Nanobody variants against wheat tyrosine-tRNA ligase

The target is tyrosine-tRNA ligase from Triticum, possibly a single domain of it: MMRAQVNLKIKQAFCPPKIVDKNPCLEYIQYIVFPWFDKFEVVRKENNGGNKTFLTMDELVADYEAGDLHPADVKPALAKAINEILKPVRDHFNSSSEAKILLNTVKKYRVSN

The starting nanobody, numbered sequentially along its chain, is: QVQLQESGGGLVQPGGSLRLSCAASGDVSSIDFMGWYRQSPGKQRELVATISSDGRTAHVYSVKGRFTISRENAKNAWYLQMNSLKPEDTGVYYCHAYSDGRGESWGQGTQVTVSS

Backbone model:
């Protein structure tokens, strides 16, 4: 999945302010980001709360429900985390000559059909 | 700038219903989330329900199944249908908008009183 596709999917994801229950963005953090990194890193301006690394999901939930962690700061942090998870996979496919040859063959087949 | 005006509050018996309305004017297209908050005496304002610009909704647990947030695009209006009202629902209800990320606008509030 391309970096731009990840960024778009997260931009469109439902992330209701202060509501944790059935919040897709928080579910991605809980079930993907925390198991992979054991943390969730948020970069934000000081007047929005400053940079914070959440070490547990409970800590993140507390700040989110209190309104101390805003969806506008969650989404870029989540996109960065997902793109870091996917970077090794993308690097493998981008460097593989077999994947490039197969892609070009499929493109030629589509045009001739 | 978005301006918000609530209406529809009042006195109702337990088990009754009310429908709150929020009329928005100004830069309405900038709204990312519209929400209803309530404030009981001596407490902080708390979120009750929210609706995104594309129509997805969320409600806090205490009102699920009883309250429904909705919107009417043609009128730039948002609603909170409140059914099966309880005394603990008593408070001032505020319409709220997040615009362009985190810009906030608040209405002036409408009183809801649930009393036997």

All structures and binding outcomes here are computed predictions, not measurements.

1. The first variant puts histidine in place of the binder's Phe33 (CDR1) and isoleucine in place of Ser52 (CDR2). Phe33 lies against the target loop Phe14-Cys15-Pro16-Pro17, and Ser52 touches Phe14. Predicted binding is reduced, so the starting design remains the current lead. No reliable pose emerges. Histidine may be too small and polar for this nonpolar loop, though isoleucine could also be responsible.

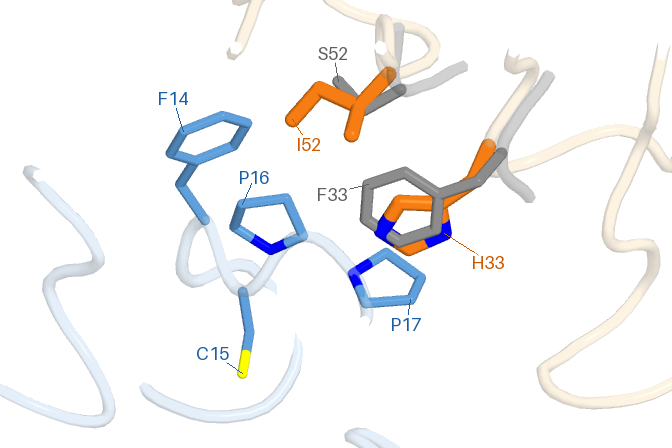
His33 and Ile52 beside target Phe14 to Pro17, with old side chains gray, new ones orange and target residues blue. Here and below, any dashes link polar atoms that lie close in one sampled model; some don't hold up in repeat predictions, and the text doesn't count them.

2. Aspartate goes in place of Arg56 (CDR2), and threonine in place of Arg102 (CDR3). Arg56 hydrogen-bonds to the backbone of target Gln12 and rests on Phe14. Arg102 contacts target His70, hydrogen-bonds to Asn48 and forms a salt bridge with Asp73. The modelled interface deteriorates sharply, and the pose is uncertain. Both short side chains probably fall short of the arginines' partners.

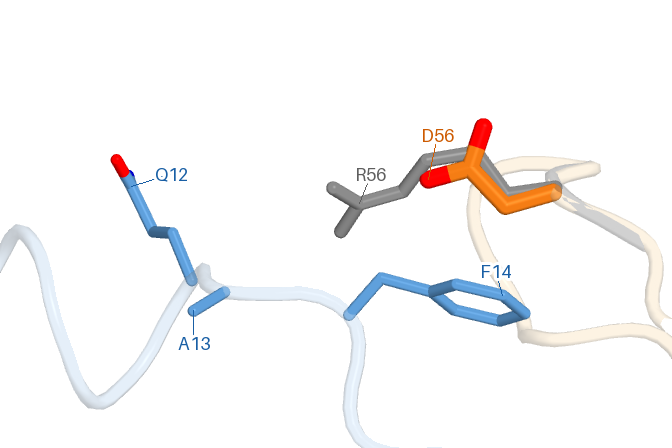
Asp56, overlaid on the lead's pose, near target Gln12, Ala13 and Phe14.

3. Tyrosine goes in place of both Arg56 and Arg102, which reach the target's Gln12 and Asp73 regions respectively. This variant comes out far behind in the prediction, without a dependable pose. Tyrosine offers bulk but no positive charge, and its rigid ring may not reproduce arginine's hydrogen bonds.

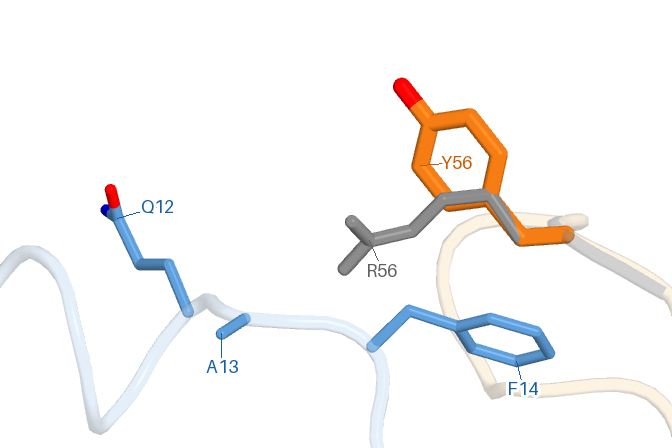
Tyr56, overlaid on the lead's pose, near target Gln12, Ala13 and Phe14.

4. The replacements are arginine in place of His59 (CDR2), which has no stable target contact, and threonine in place of Tyr98 (CDR3), which touches target Pro17 and His70. Predicted binding is reduced. The model cannot place the binder with confidence, but threonine plausibly offers too little nonpolar surface to cover Pro17.

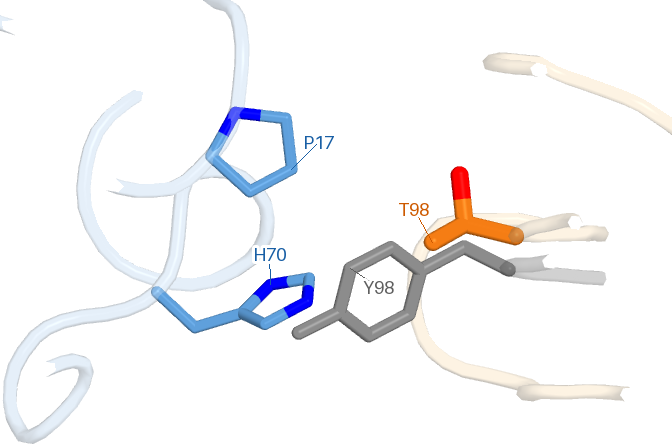
Thr98 with target Pro17 and His70.

5. Leucine goes in place of Ser52, next to target Phe14, and tryptophan in place of Arg102, the partner of Asn48, His70 and Asp73. The modelled interface deteriorates greatly, leaving no trustworthy pose. Both variants that enlarge Ser52 fall behind, which suggests limited room there, although losing the salt bridge may also matter.

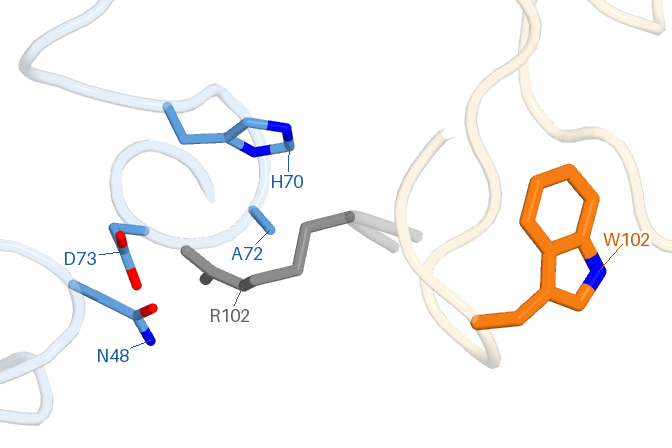
Trp102, overlaid on the lead's pose, among target Asn48, His70, Ala72 and Asp73.

6. This variant has tryptophan in place of Phe33, on the target's Phe14 to Pro17 loop, and alanine in place of Thr57 (CDR2), which only grazes Phe14. Predicted binding is improved, and it becomes the current lead. Trp33 touches the same four residues, Ala57 remains marginal, and Ser52 loses its contact with Phe14. The broader indole ring probably covers the loop more fully, though the two replacements are not separated.

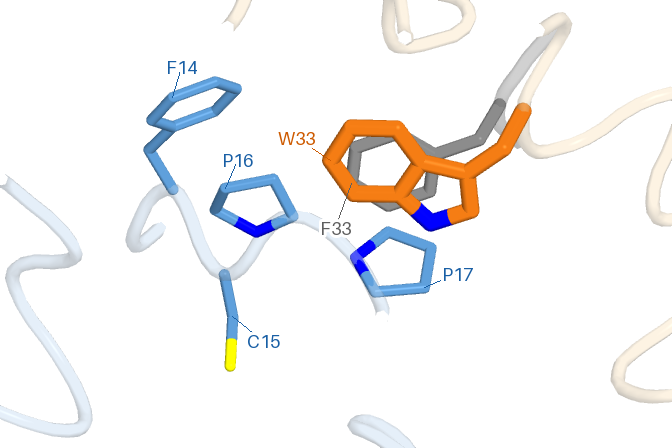
Trp33 against target Phe14, Cys15, Pro16 and Pro17.

7. Asparagine goes in place of Arg56, still engaging target Gln12 and Phe14, and phenylalanine in place of His59, which now brushes Ile19. Predicted binding falls steeply, and no clear pose is found. Asparagine can donate a hydrogen bond, but is likely too short to reach the Gln12 backbone.

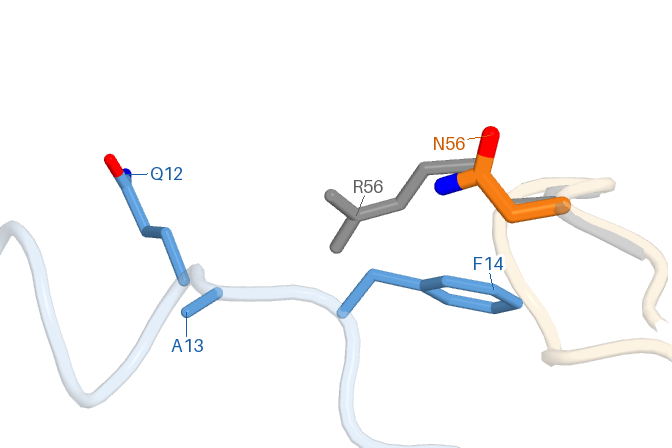
Asn56, overlaid on the lead's pose, near target Gln12, Ala13 and Phe14.

8. Next come aspartate in place of Arg56, the contact to target Gln12 and Phe14, and threonine in place of Ala57, at the edge of Phe14. The variant comes out far behind in the prediction, with its pose unresolved. Since the starting design accommodates Thr57, aspartate is the likelier cause: its carboxylate cannot donate a hydrogen bond to a backbone carbonyl.

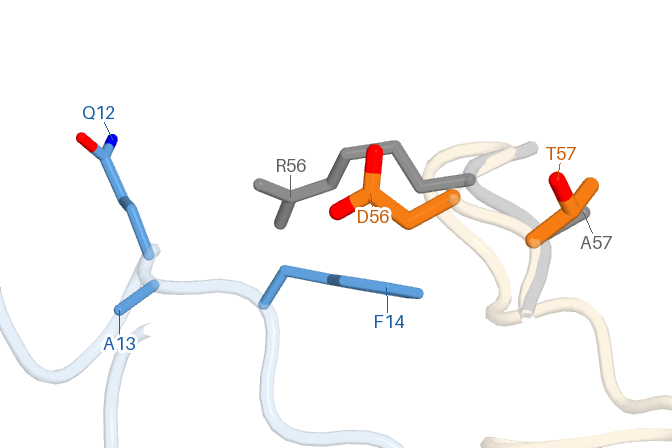
Asp56 and Thr57, overlaid on the lead's pose, near target Gln12, Ala13 and Phe14.

9. Isoleucine goes in place of Thr50 (CDR2), which lightly touches target Pro16, Pro17 and Ile19, and tyrosine in place of Gly101 (CDR3), whose backbone hydrogen-bonds to His70. The modelled interface deteriorates. Ile50 settles against Pro17 and Ile19, and Tyr98 gains a hydrogen bond to His70, but Tyr101 makes no lasting contact and the binder's Ala58 leaves Pro16. Glycine may permit a backbone shape that tyrosine disfavors.

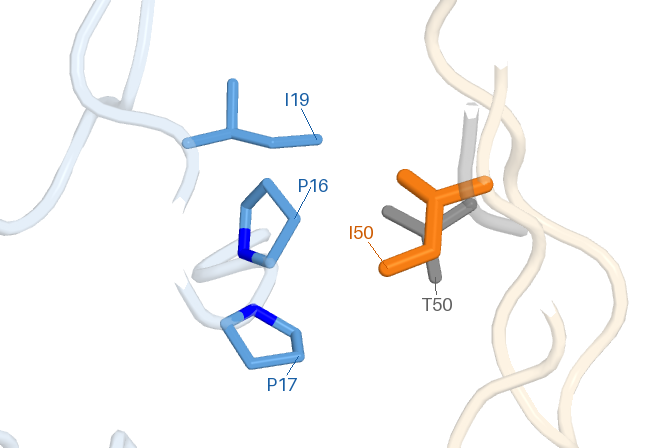
Ile50 with target Pro16, Pro17 and Ile19.

10. The replacements are isoleucine in place of Tyr98, which touches target Pro17 and His70, and tryptophan in place of Arg102, which contacts Asn48 and His70 and pairs with Asp73. This variant comes out ahead in the prediction and is the new current lead. Ile98 keeps only Pro17, which Thr50 now also presses against. Trp102 lies on Asn48, His70, Ala72 and Asp73, and hydrogen-bonds to Asp73. A ring with a donor can apparently substitute for the salt bridge. The loss in variant 5 may therefore reflect Leu52 or the different residues at 33, 57 and 98.

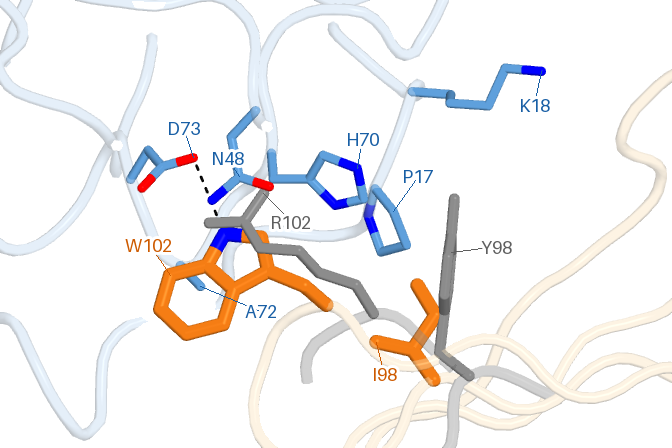
Ile98 and Trp102 with target Pro17, Lys18, Asn48, His70, Ala72 and Asp73.

11. Phenylalanine goes in place of Trp33, which spans target Phe14 to Pro17, and threonine in place of Ala57, barely in reach of Phe14. Predicted binding is greatly reduced, and the pose becomes unreliable. Restoring both starting residues confirms the pair's value in the model, with the more heavily engaged Trp33 the probable contributor.

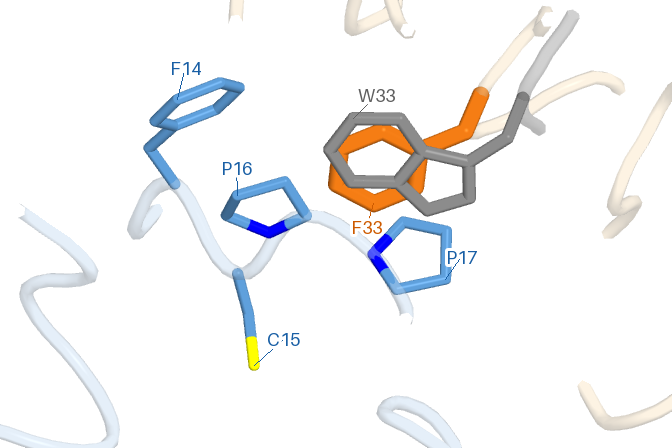
Phe33 beside target Phe14, Cys15, Pro16 and Pro17.

12. Isoleucine goes in place of Ser99 (CDR3), which has no consistent target contact, and histidine in place of Trp102, which sits on target Asn48, His70, Ala72 and Asp73. The modelled interface improves, making this the current lead. His102 gives up Ala72 but keeps the other contacts and the hydrogen bond to Asp73, while Ile99 stays off the target. The contacts do not explain the gain. The smaller ring may suit this polar site, or Ile99 may steady CDR3.

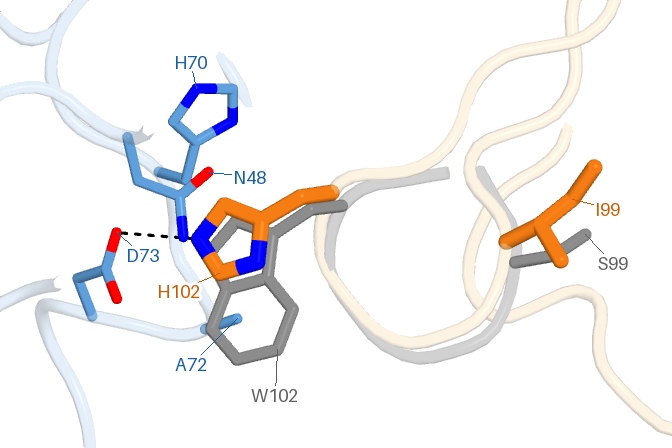
The His102 and Ile99 replacements, with target Asn48, His70, Ala72 and Asp73.

13. This variant carries glutamine in place of Arg56, which holds target Gln12 and Phe14, and leucine in place of Ala58 (CDR2), which nestles among Phe14, Pro16 and Ile19. It finishes far behind in the prediction, and its placement is doubtful. Glutamine lacks arginine's reach, and leucine may overfill the space around Ala58.

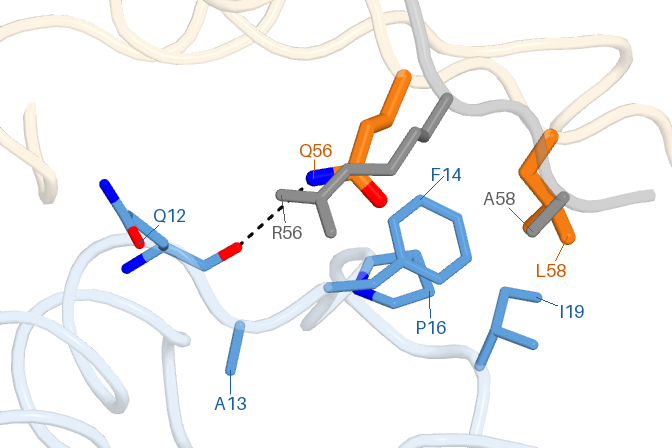
Gln56 and Leu58 with target Gln12, Ala13, Phe14, Pro16 and Ile19.

14. At the same sites, lysine goes in place of Arg56, by target Gln12 and Phe14, and valine in place of Ala58, by Phe14, Pro16 and Ile19. Predicted binding drops heavily, with no credible pose. Lysine retains the charge, so either arginine's flat guanidinium group matters, or even valine is too large at 58, or both.

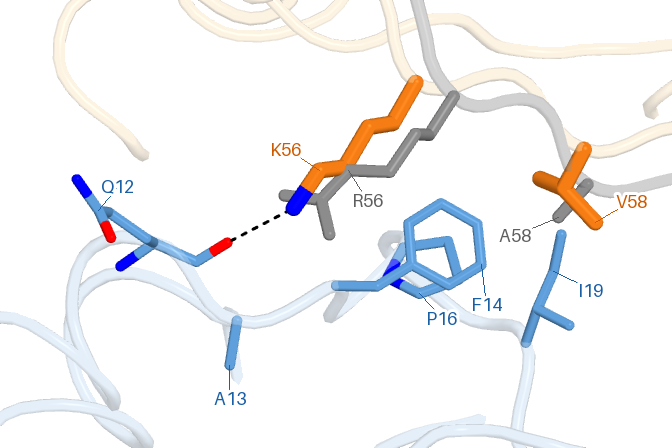
Lys56 and Val58 with target Gln12, Ala13, Phe14, Pro16 and Ile19.

15. Glutamine goes in place of Thr50, on target Pro17, and lysine in place of His102, which contacts Asn48 and His70 and hydrogen-bonds to Asp73. The modelled interface deteriorates severely, and no firm pose results. Lysine could pair with Asp73, but lacks the flat group shared by arginine, tryptophan and histidine. Glutamine may also be too long and polar beside Pro17.

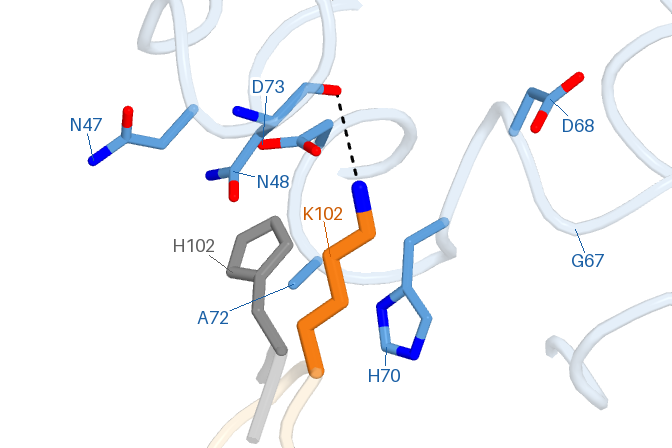
Lys102 with target Asn47, Asn48, Gly67, Asp68, His70, Ala72 and Asp73.

16. Valine goes in place of both Thr50, which rests on target Pro17, and Ala57, which skims Phe14. Predicted binding is essentially unchanged, and the current lead stays. Both valines keep those contacts, while Ala58 loses Ile19. Valine resembles threonine in shape, so the hydroxyl at 50 seems dispensable.

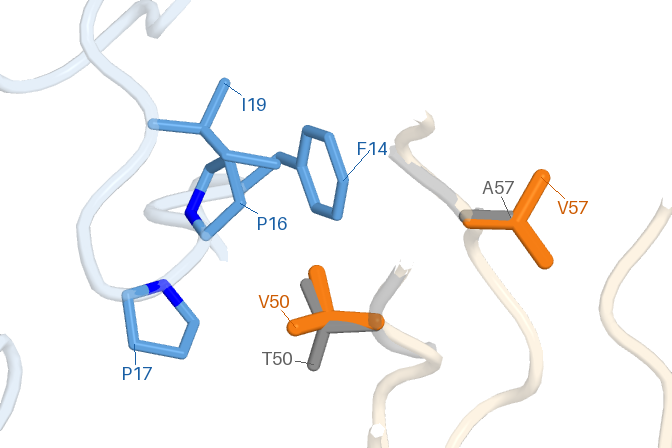
Val50 and Val57 with target Phe14, Pro16, Pro17 and Ile19.

The best design overall is variant 12, carrying Trp33, Ala57, Ile98, Ile99 and His102. Its modelled interface is confident, and its predicted binding is far better than at the start: QVQLQESGGGLVQPGGSLRLSCAASGDVSSIDWMGWYRQSPGKQRELVATISSDGRAAHVYSVKGRFTISRENAKNAWYLQMNSLKPEDTGVYYCHAIIDGHGESWGQGTQVTVSS

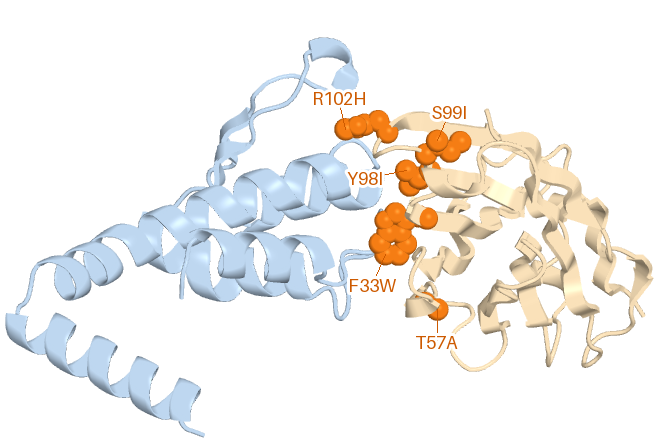
The final complex, with the target pale blue, the binder pale orange and side chains that differ from the start as orange spheres.

The predictions favor nonpolar coverage of the target loop from Phe14 to Ile19. On the binder, that means a broad aromatic ring at 33, a compact residue at 50 and a hydrophobic one at 98 against Pro17, and small Ala58 among Phe14, Pro16 and Ile19. Framework Leu47 also covers Ile19, and Lys64 forms a salt bridge with target Asp21, though neither is varied.

Two polar contacts flank this patch. Arg56 reaches the target's Gln12 backbone, and every variant lacking it falls far behind in the prediction. Position 102 favors a flat hydrogen-bond donor facing Asp73, with histidine in the best design.

The predictions argue against replacing Arg56, shrinking Trp33, or adding bulk at 52, 58 or 101. Because every variant changes two residues, these preferences for single positions remain inferences.